The target is the virulence regulon transcriptional activator VirF from Pasteurellaceae, or possibly one domain of it.

Target sequence: MPIRLNFAEKNTIIQRHKLKIDKSYFTQPTVIWVRRGRKILRWINGEKIIQAGEMVMLAGNQRFDVINEPDELGVYQADWLSIDNAVIERFFGLLSEPKPFESLFHLPVHSFMQQAFSIVSKALSSDEIPDRVVEIRLWELLAWLSEQGGVFNPFSTPSLKCQISKKISENFEYHWKIGDIAKSLNTSEATLRRHLAAEKTSFREVLTTVRMMRALNLLQLTQRPISQIAYEVGYESHSRFSVKFKQYFGCSPLEVRQSSAV

Starting minibinder: SKEYERRERAIKKDYRDDKRAIRKDRRETLRELREALRSGDLSREGRKEIRDLIEDLEDPRSGFPEAWEDFEEDLLDLEAYEEERRQ

The two are predicted to dock like this:
């Protein structure tokens, strides 16, 4: 459910079974508040465990293997806030000597940060609150995070991968071809392939990532039939979707759906 | 070049593997769906969803055009890599 395209999107993830999801990609700067259970983030050279009552800030364009573990009562719950980089840029301009983190920043949660997060989440769901007030509430949360040393870096060069990802996200069902993207960027397909290769990726990899991450979100956040989700993210064949999903995440769409079942 | 030939073989292998995976998934999914219809433990809406999915899966071409497009894109990326390397 997109709620404030120029500001942020919030989501709540509830799981009742331990699940490992490989290659989770975080396109935008994200704040995750683990409410129950714990989240484990793994990458090639490291691991970070986020306990209940803690937050983690993830820079944009980050990839982790994710394990969400339920607590002793059988529940994992986390609240997510994915923040548009434009908000980060404007907030950063208010700081005098900021020291942004590179990839992730793990922090304990204080009552004021909890309150600020909850207020932002509520504002993002309301159509009664003016856009300017929503941004001010986001800035308040960012200010509390910065007091703990958590500052997002707004100066990461917008990668071509991120630009293409945003374009694809405007219409997930559309049958995107590299030519569509090249035309929208006023460039040739050959030039676009070369630039993507310089970022060590490809159009097919970017498209797959965007589709798989959207499908994962729909599986976790809705009860839509898996076949309908496949179609909504641009696959014409359930089998092709299922095979790609398993290859990408290391688990099936059904396993993800069942992890949240009672 | 050796690198070009290695990558081309890998791309062709991935395409063959994709086709095999699609056929396997279709056979297994059809079997499971048809058995579910026979078991009789489904709502009317659930039965309709399963019958619609079976109809889609019974198309022997389902998934192969998408696998071919991925294969073509991989080859075009390889050609672009080789062209840039020569320059």
């Amino acid at each position: 459910m997109p709620i404030r395209l120029n500001f942020a999107e919030k989501n709540t993830i509830i799981q009742r079974h331990k699940l490992k999801i490989d290659k989770s990609y975080f396109t935008q700067p994200t704040v995750i508040w683990v409410r129950r259970g714990r989240k484990i983030l793994r990458w090639i050279n490291g691991e970070k465990i986020i306990q209940a009552g803690e937050m983690v800030m993830l820079a944009g364009n980050q990839r982790f293997d994710v394990i969400n573990e339920p607590d002793e009562l059988g529940v994992y719950q986390a609240d997510w806030l994915s923040i548009d980089n434009a908000v980060i840029e404007r907030f950063f301009g208010l700081l005098s000597e900021p020291k942004p983190f590179e990839s992730l920043f793990h922090l304990p949660v204080h009552s004021f940060m909890q309150q600020a997060f909850s207020i932002v989440s509520k504002a993002l769901s309301s159509d009664e609150i003016p856009d300017r007030v929503v941004e001010i509430r986001l800035w308040e949360l960012l200010a509390w995070l910065s007091e703990q040393g958590g500052v997002f870096n707004p100066f990461s060069t917008p990668s071509l991968k991120c630009q293409i990802s945003k374009k694809i996200s405007e219409n997930f069902e559309y049958h995107w071809k590299i030519g569509d993207i090249a035309k929208s960027l006023n460039t040739s397909e050959a030039t676009l392939r070369r630039h993507l290769a310089a970022e060590k990726t490809s159009f097919r990899e970017v498209l797959t990532t965007v589709r798989m991450m959207r499908a994962l979100n729909l599986l976790q956040l809705t009860q839509r039939p898996i076949s309908q989700i496949a179609y909504e993210v641009g696959y014409e064949s359930h089998s092709r979707f299922s095979v790609k999903f398993k290859q990408y995440f290391g688990c099936s769409p059904l396993e993800v759906r069942q992890s949240s079942a009672v | 070049s050796k690198e070009y030939e290695r990558r081309e073989r890998a791309i062709k292998k991935d395409y063959r593997d994709d086709k095999r995976a699609i056929r396997k998934d279709r056979r297994e999914t059809l079997r499971e769906l048809r058995e579910a219809l026979r078991s009789g433990d489904l709502s009317r809406e659930g039965r309709k969803e399963i019958r619609d999915l079976i109809e889609d899966l019974e198309d022997p071409r389902s998934g192969f055009p998408e696998a071919w497009e991925d294969f073509e894109e991989d080859l075009l990326d390889l050609e672009a890599y080789e062209e840039e390397r020569r320059q």

All structures and outcomes here are computer predictions, not measurements.

Does the variant with binder swaps I22R and D70E hold on to the target more tightly?

Result: Seemingly not; its predicted grip loosens sharply, and no reliable bound arrangement emerges. In the starting design, I22 in helix 1 only grazes the target, while D70 in helix 3 rests against target R204 and forms a salt bridge with R240. Glutamate keeps the charge but may be too long here, or the new arginine may repel target R240. The starting design remains the working design.

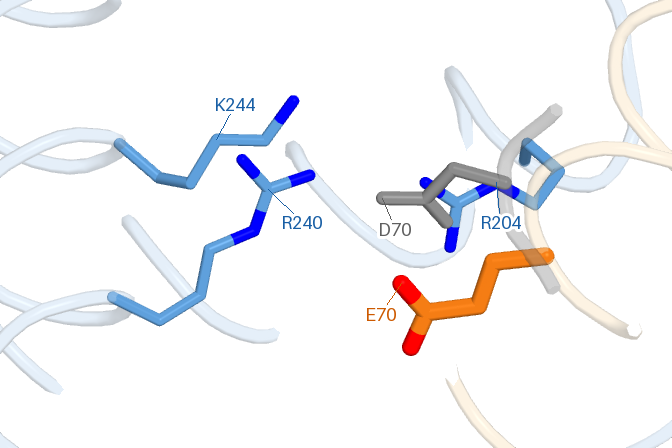
D70E beside target R204, R240 and K244, with the old side chain gray, the new one orange and target residues blue. Throughout, dashed lines are the polar contacts of just the one model drawn; the discussion ignores those that don't recur across predictions.

What is the expected affinity change for the E32D, D56E variant?

Result: An increase. Position 32 in helix 1 has no lasting target contact with either residue. In helix 2, D56 only brushes target E236 and H238, whereas E56 hydrogen-bonds to the H238 backbone. The extra reach probably explains the gain, though the swaps are not tested apart. Both enter the working design.

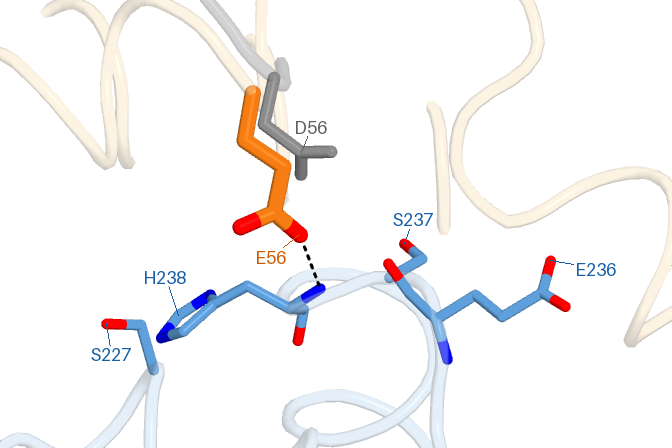
D56E with target S227, E236, S237 and H238.

Is the A21I, R26A variant worth pursuing for binding?

Result: No, it is predicted to bind much worse. In helix 1, A21 sits against target V243, but I21 merely skims Q247, and A26 loses the arginine's faint contact with target S239. Binder E56 gains a hydrogen bond to target S237, yet binder D25 loses those to S239 and S242. The branched isoleucine may push helix 1 out of place. Neither swap is kept.

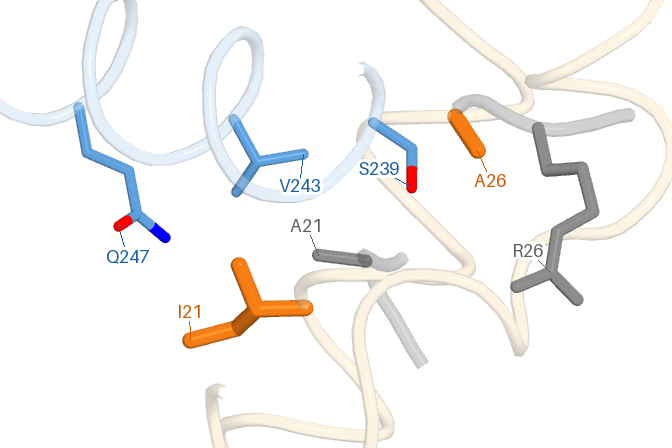
A21I and R26A with target S239, V243 and Q247.

What verdict would you give L53I, D74T and A80E for binding the target?

Result: Unfavourable; predicted binding goes down. In helix 2, I53 lies against target H238 just as leucine does. In helix 3, T74 gives up the aspartate's salt bridge to target R204, while E80 adds one to R193 but sits near the like-charged E189. Binder E49 and E56 gain contacts, but A21 and D25 lose some. The exchange of salt bridges may be a poor trade, and the working design stands.

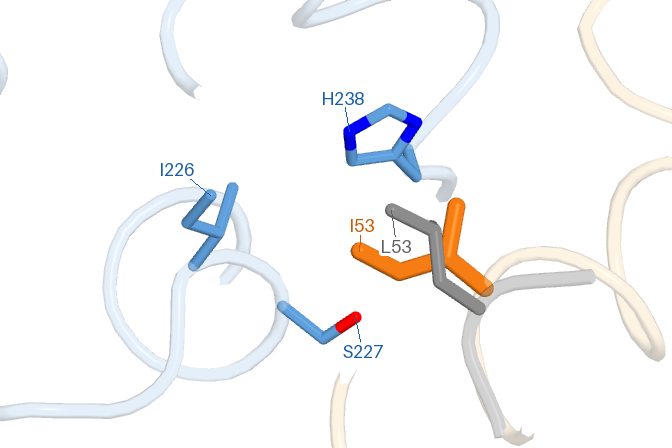
L53I with target I226, S227 and H238, the old binder laid onto the new pose.

Pick the right word for the D18N, A21R, E84Q variant's binding: stronger or weaker?

Result: Weaker, by a wide predicted margin, with no dependable pose. D18N removes the charge behind helix 1's salt bridge to target R240. A21R puts a long, charged side chain where a methyl group meets target V243. Either could be costly, while E84 in helix 3 has only a glancing contact with target R194 to lose. All are dropped.

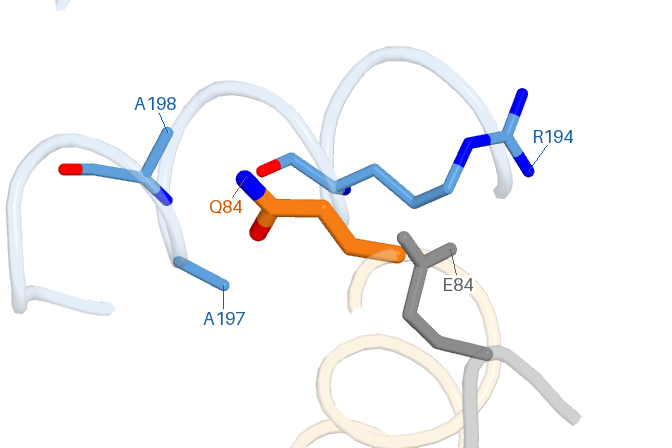
E84Q with target R194, A197 and A198.

Does the L53Y, A67K variant hold on to the target more tightly?

Result: Seemingly not; its modelled grip is far looser, and it cannot be placed with confidence. Tyrosine may be too bulky where L53 meets target H238. A67 in helix 3 lightly touches target R240, so lysine there could bring positive charges together. The working design is unchanged.

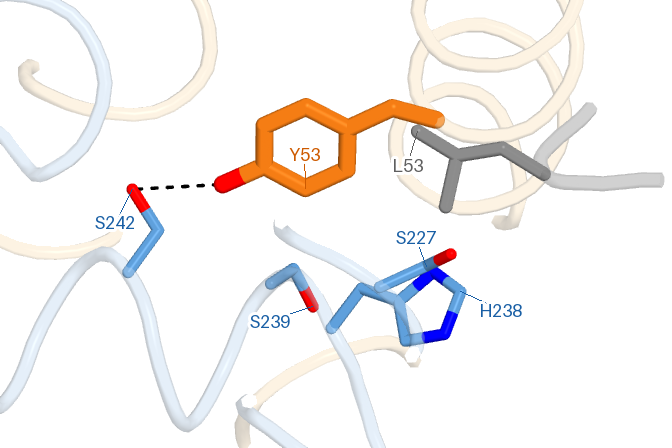
L53Y with target S227, H238, S239 and S242.

What is the expected affinity change for the D70Q, D77N variant?

Result: A large decrease, with no trustworthy pose. In the working design, these helix 3 aspartates form salt bridges with target R240 and R193, respectively. Amides can still hydrogen-bond but carry no charge, which suggests that this arginine-rich surface needs acidic partners. Both aspartates stay.

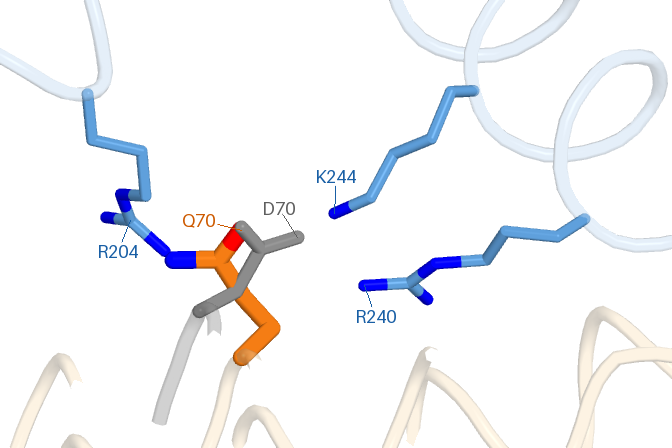
D70Q with target R204, R240 and K244.

Is the E56Q, L76V variant worth pursuing for binding?

Result: No, it is predicted to bind worse. Q56 loses the glutamate's hydrogen bond to the target H238 backbone, so length alone seems insufficient; a carboxylate may be the better acceptor. In helix 3, the shorter V76 hardly reaches target R193, which leucine leans on, and binder E73 loses its salt bridge to that arginine. The variant is set aside.

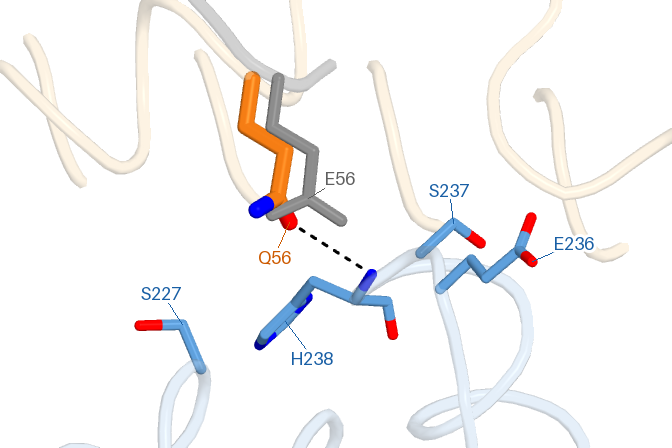
E56Q with target S227, E236, S237 and H238.

What verdict would you give D25I, E66L and D70W for binding the target?

Result: Unfavourable; predicted binding goes down steeply, leaving no credible pose. In the working design, D25 hydrogen-bonds to target S239 and S242, E66 in helix 3 hydrogen-bonds to the target E236 backbone, and D70 pairs with target R240. The hydrophobic replacements cannot reproduce these bonds, a likely reason for the loss. None is carried forward.

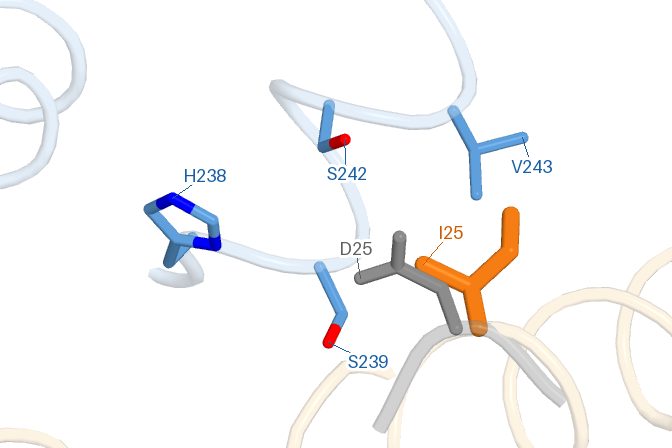
D25I with target H238, S239, S242 and V243, the variant laid onto the earlier design's pose.

Pick the right word for the A21H, G63S variant's binding: stronger or weaker?

Result: Weaker, and greatly so in the prediction, which finds no convincing pose. Histidine, like isoleucine and arginine, may be too big for the spot facing target V243. G63, in a binder loop, hydrogen-bonds through its backbone to target S237, and serine might disfavour the shape this requires. The working design stands.

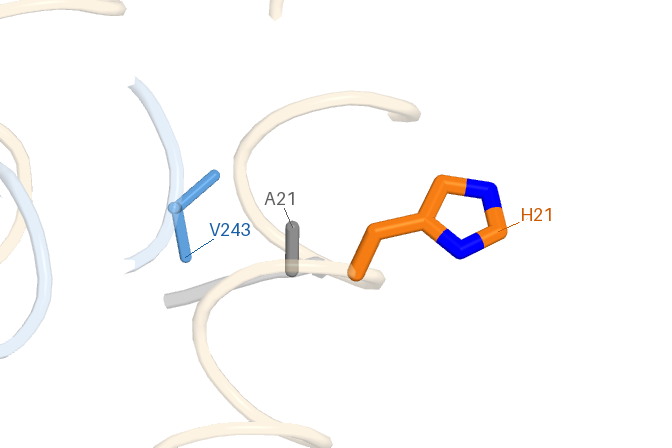
A21H with target V243, the variant laid onto the earlier design's pose.

Does the E49Q, E69K variant hold on to the target more tightly?

Result: Seemingly yes, in the prediction. In helix 2, Q49 keeps the contact with target P225 and adds a hydrogen bond to the Q223 backbone, which an amide can donate. In helix 3, K69 trades the glutamate's bonds to target H175 and K177 for a salt bridge with E236. The pose shifts: binder E28 pairs with target K246, although binder K24 also nears that positive charge, and binder D25 and S62 lose hydrogen bonds to target serines. Either swap could drive the gain, and both join the working design.

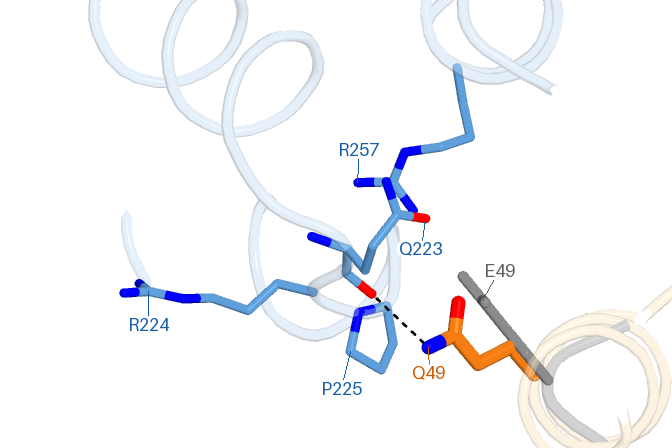
E49Q with target Q223, R224, P225 and R257, the old binder laid onto the new pose.

What is the expected affinity change for the E8L, A36L, E73D variant?

Result: None to speak of. Position 8 in helix 1 makes no steady contact either way. Further along, L36 nestles against target L254 and Q258, where alanine scarcely reaches Q258. In helix 3, D73 forms a salt bridge with target K177, while E73 has no stable partner. The contacts do not explain the flat outcome, and no swap is kept.

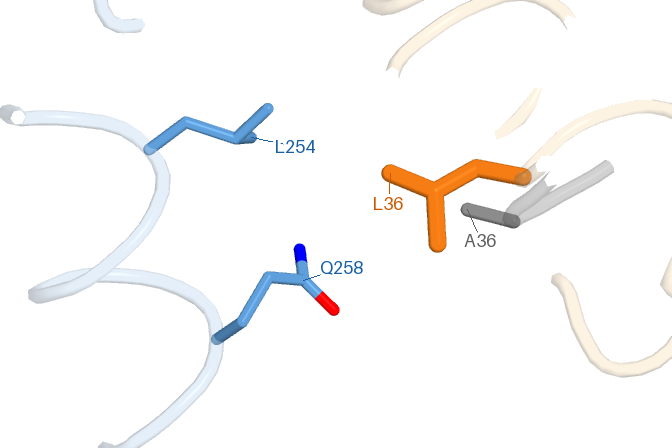
A36L with target L254 and Q258.

Is the A36L, I50A, Y81E variant worth pursuing for binding?

Result: Yes, it is predicted to bind better. L36 again meets target L254 and Q258, while position 50 in helix 2 remains without a steady contact. In helix 3, E81 settles against target R193, where tyrosine has no lasting partner. Binder E84 gains a salt bridge to R193, binder E73 hydrogen-bonds to target H175, and binder K24 no longer sits near target K246. Since A36L also appears in a neutral variant, it cannot simply take the credit. All three enter the working design.

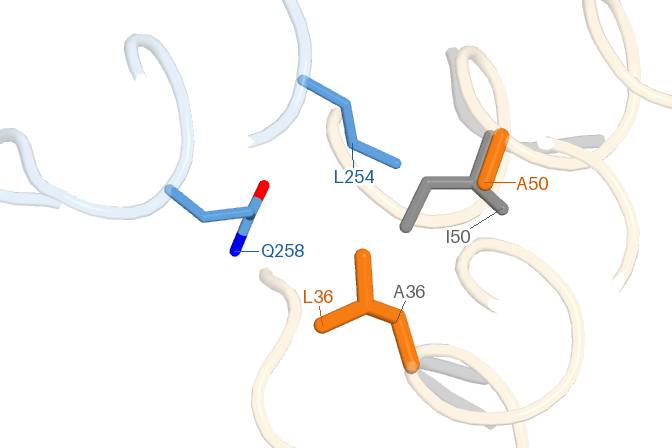
A36L and I50A with target L254 and Q258.

What verdict would you give Q49E and E66Y for binding the target?

Result: Unfavourable; predicted binding falls drastically, and the pose becomes unreliable. Q49E removes the amide that bonds to the target Q223 backbone. E66 lies against target Y235, E236 and R240 and hydrogen-bonds to E236 and S237, despite sharing E236's charge. Earlier designs tolerate E49, so the bulky tyrosine is the likelier cause. Both swaps are dropped.

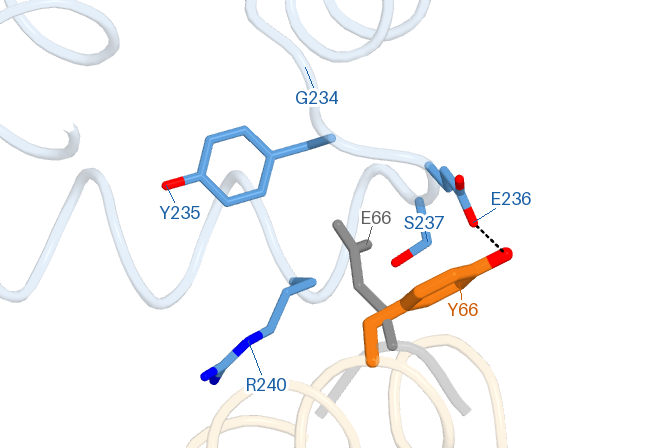
E66Y with target G234, Y235, E236, S237 and R240.

The best design carries E32D, A36L, E49Q, I50A, D56E, E69K and Y81E. It has a confidently modelled interface and is predicted to bind far better than the starting design.

Final sequence: SKEYERRERAIKKDYRDDKRAIRKDRRETLRDLRELLRSGDLSREGRKQARDLIEELEDPRSGFPEAWKDFEEDLLDLEAEEEERRQ

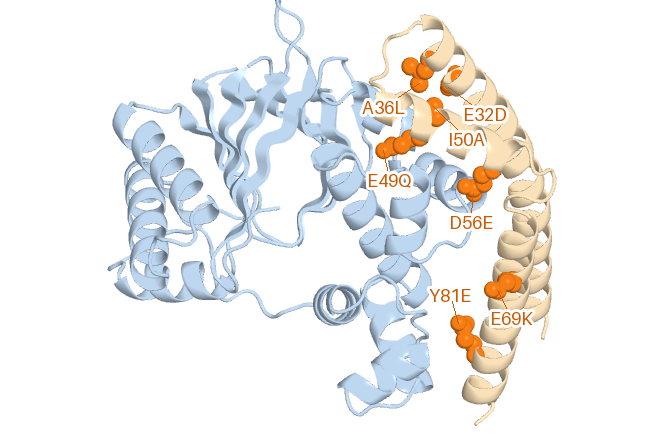
The final complex, with the target pale blue, the binder pale orange and side chains that differ from the start as orange spheres.

The predictions favour a binder that meets this target's positive charges with acids: binder D18 and D70 at target R240, E73, D74 and D77 at R204, E81 and E84 at R193, and D25 and E28 at K246. Binder K69 supplies the opposite charge for target E236. They also favour polar side chains that reach the target's backbone, with binder Q49 at Q223, E56 at H238 and E66 at E236 and S237. Hydrophobic contacts are modest: binder A21 on target V243, L53 on H238, and L33 and L36 on L254.

The changes to avoid are enlarging binder A21, neutralising the acids that face arginines, replacing D70 or E66, and placing positive charge near target R240. Because every variant combines swaps, these preferences remain inferences.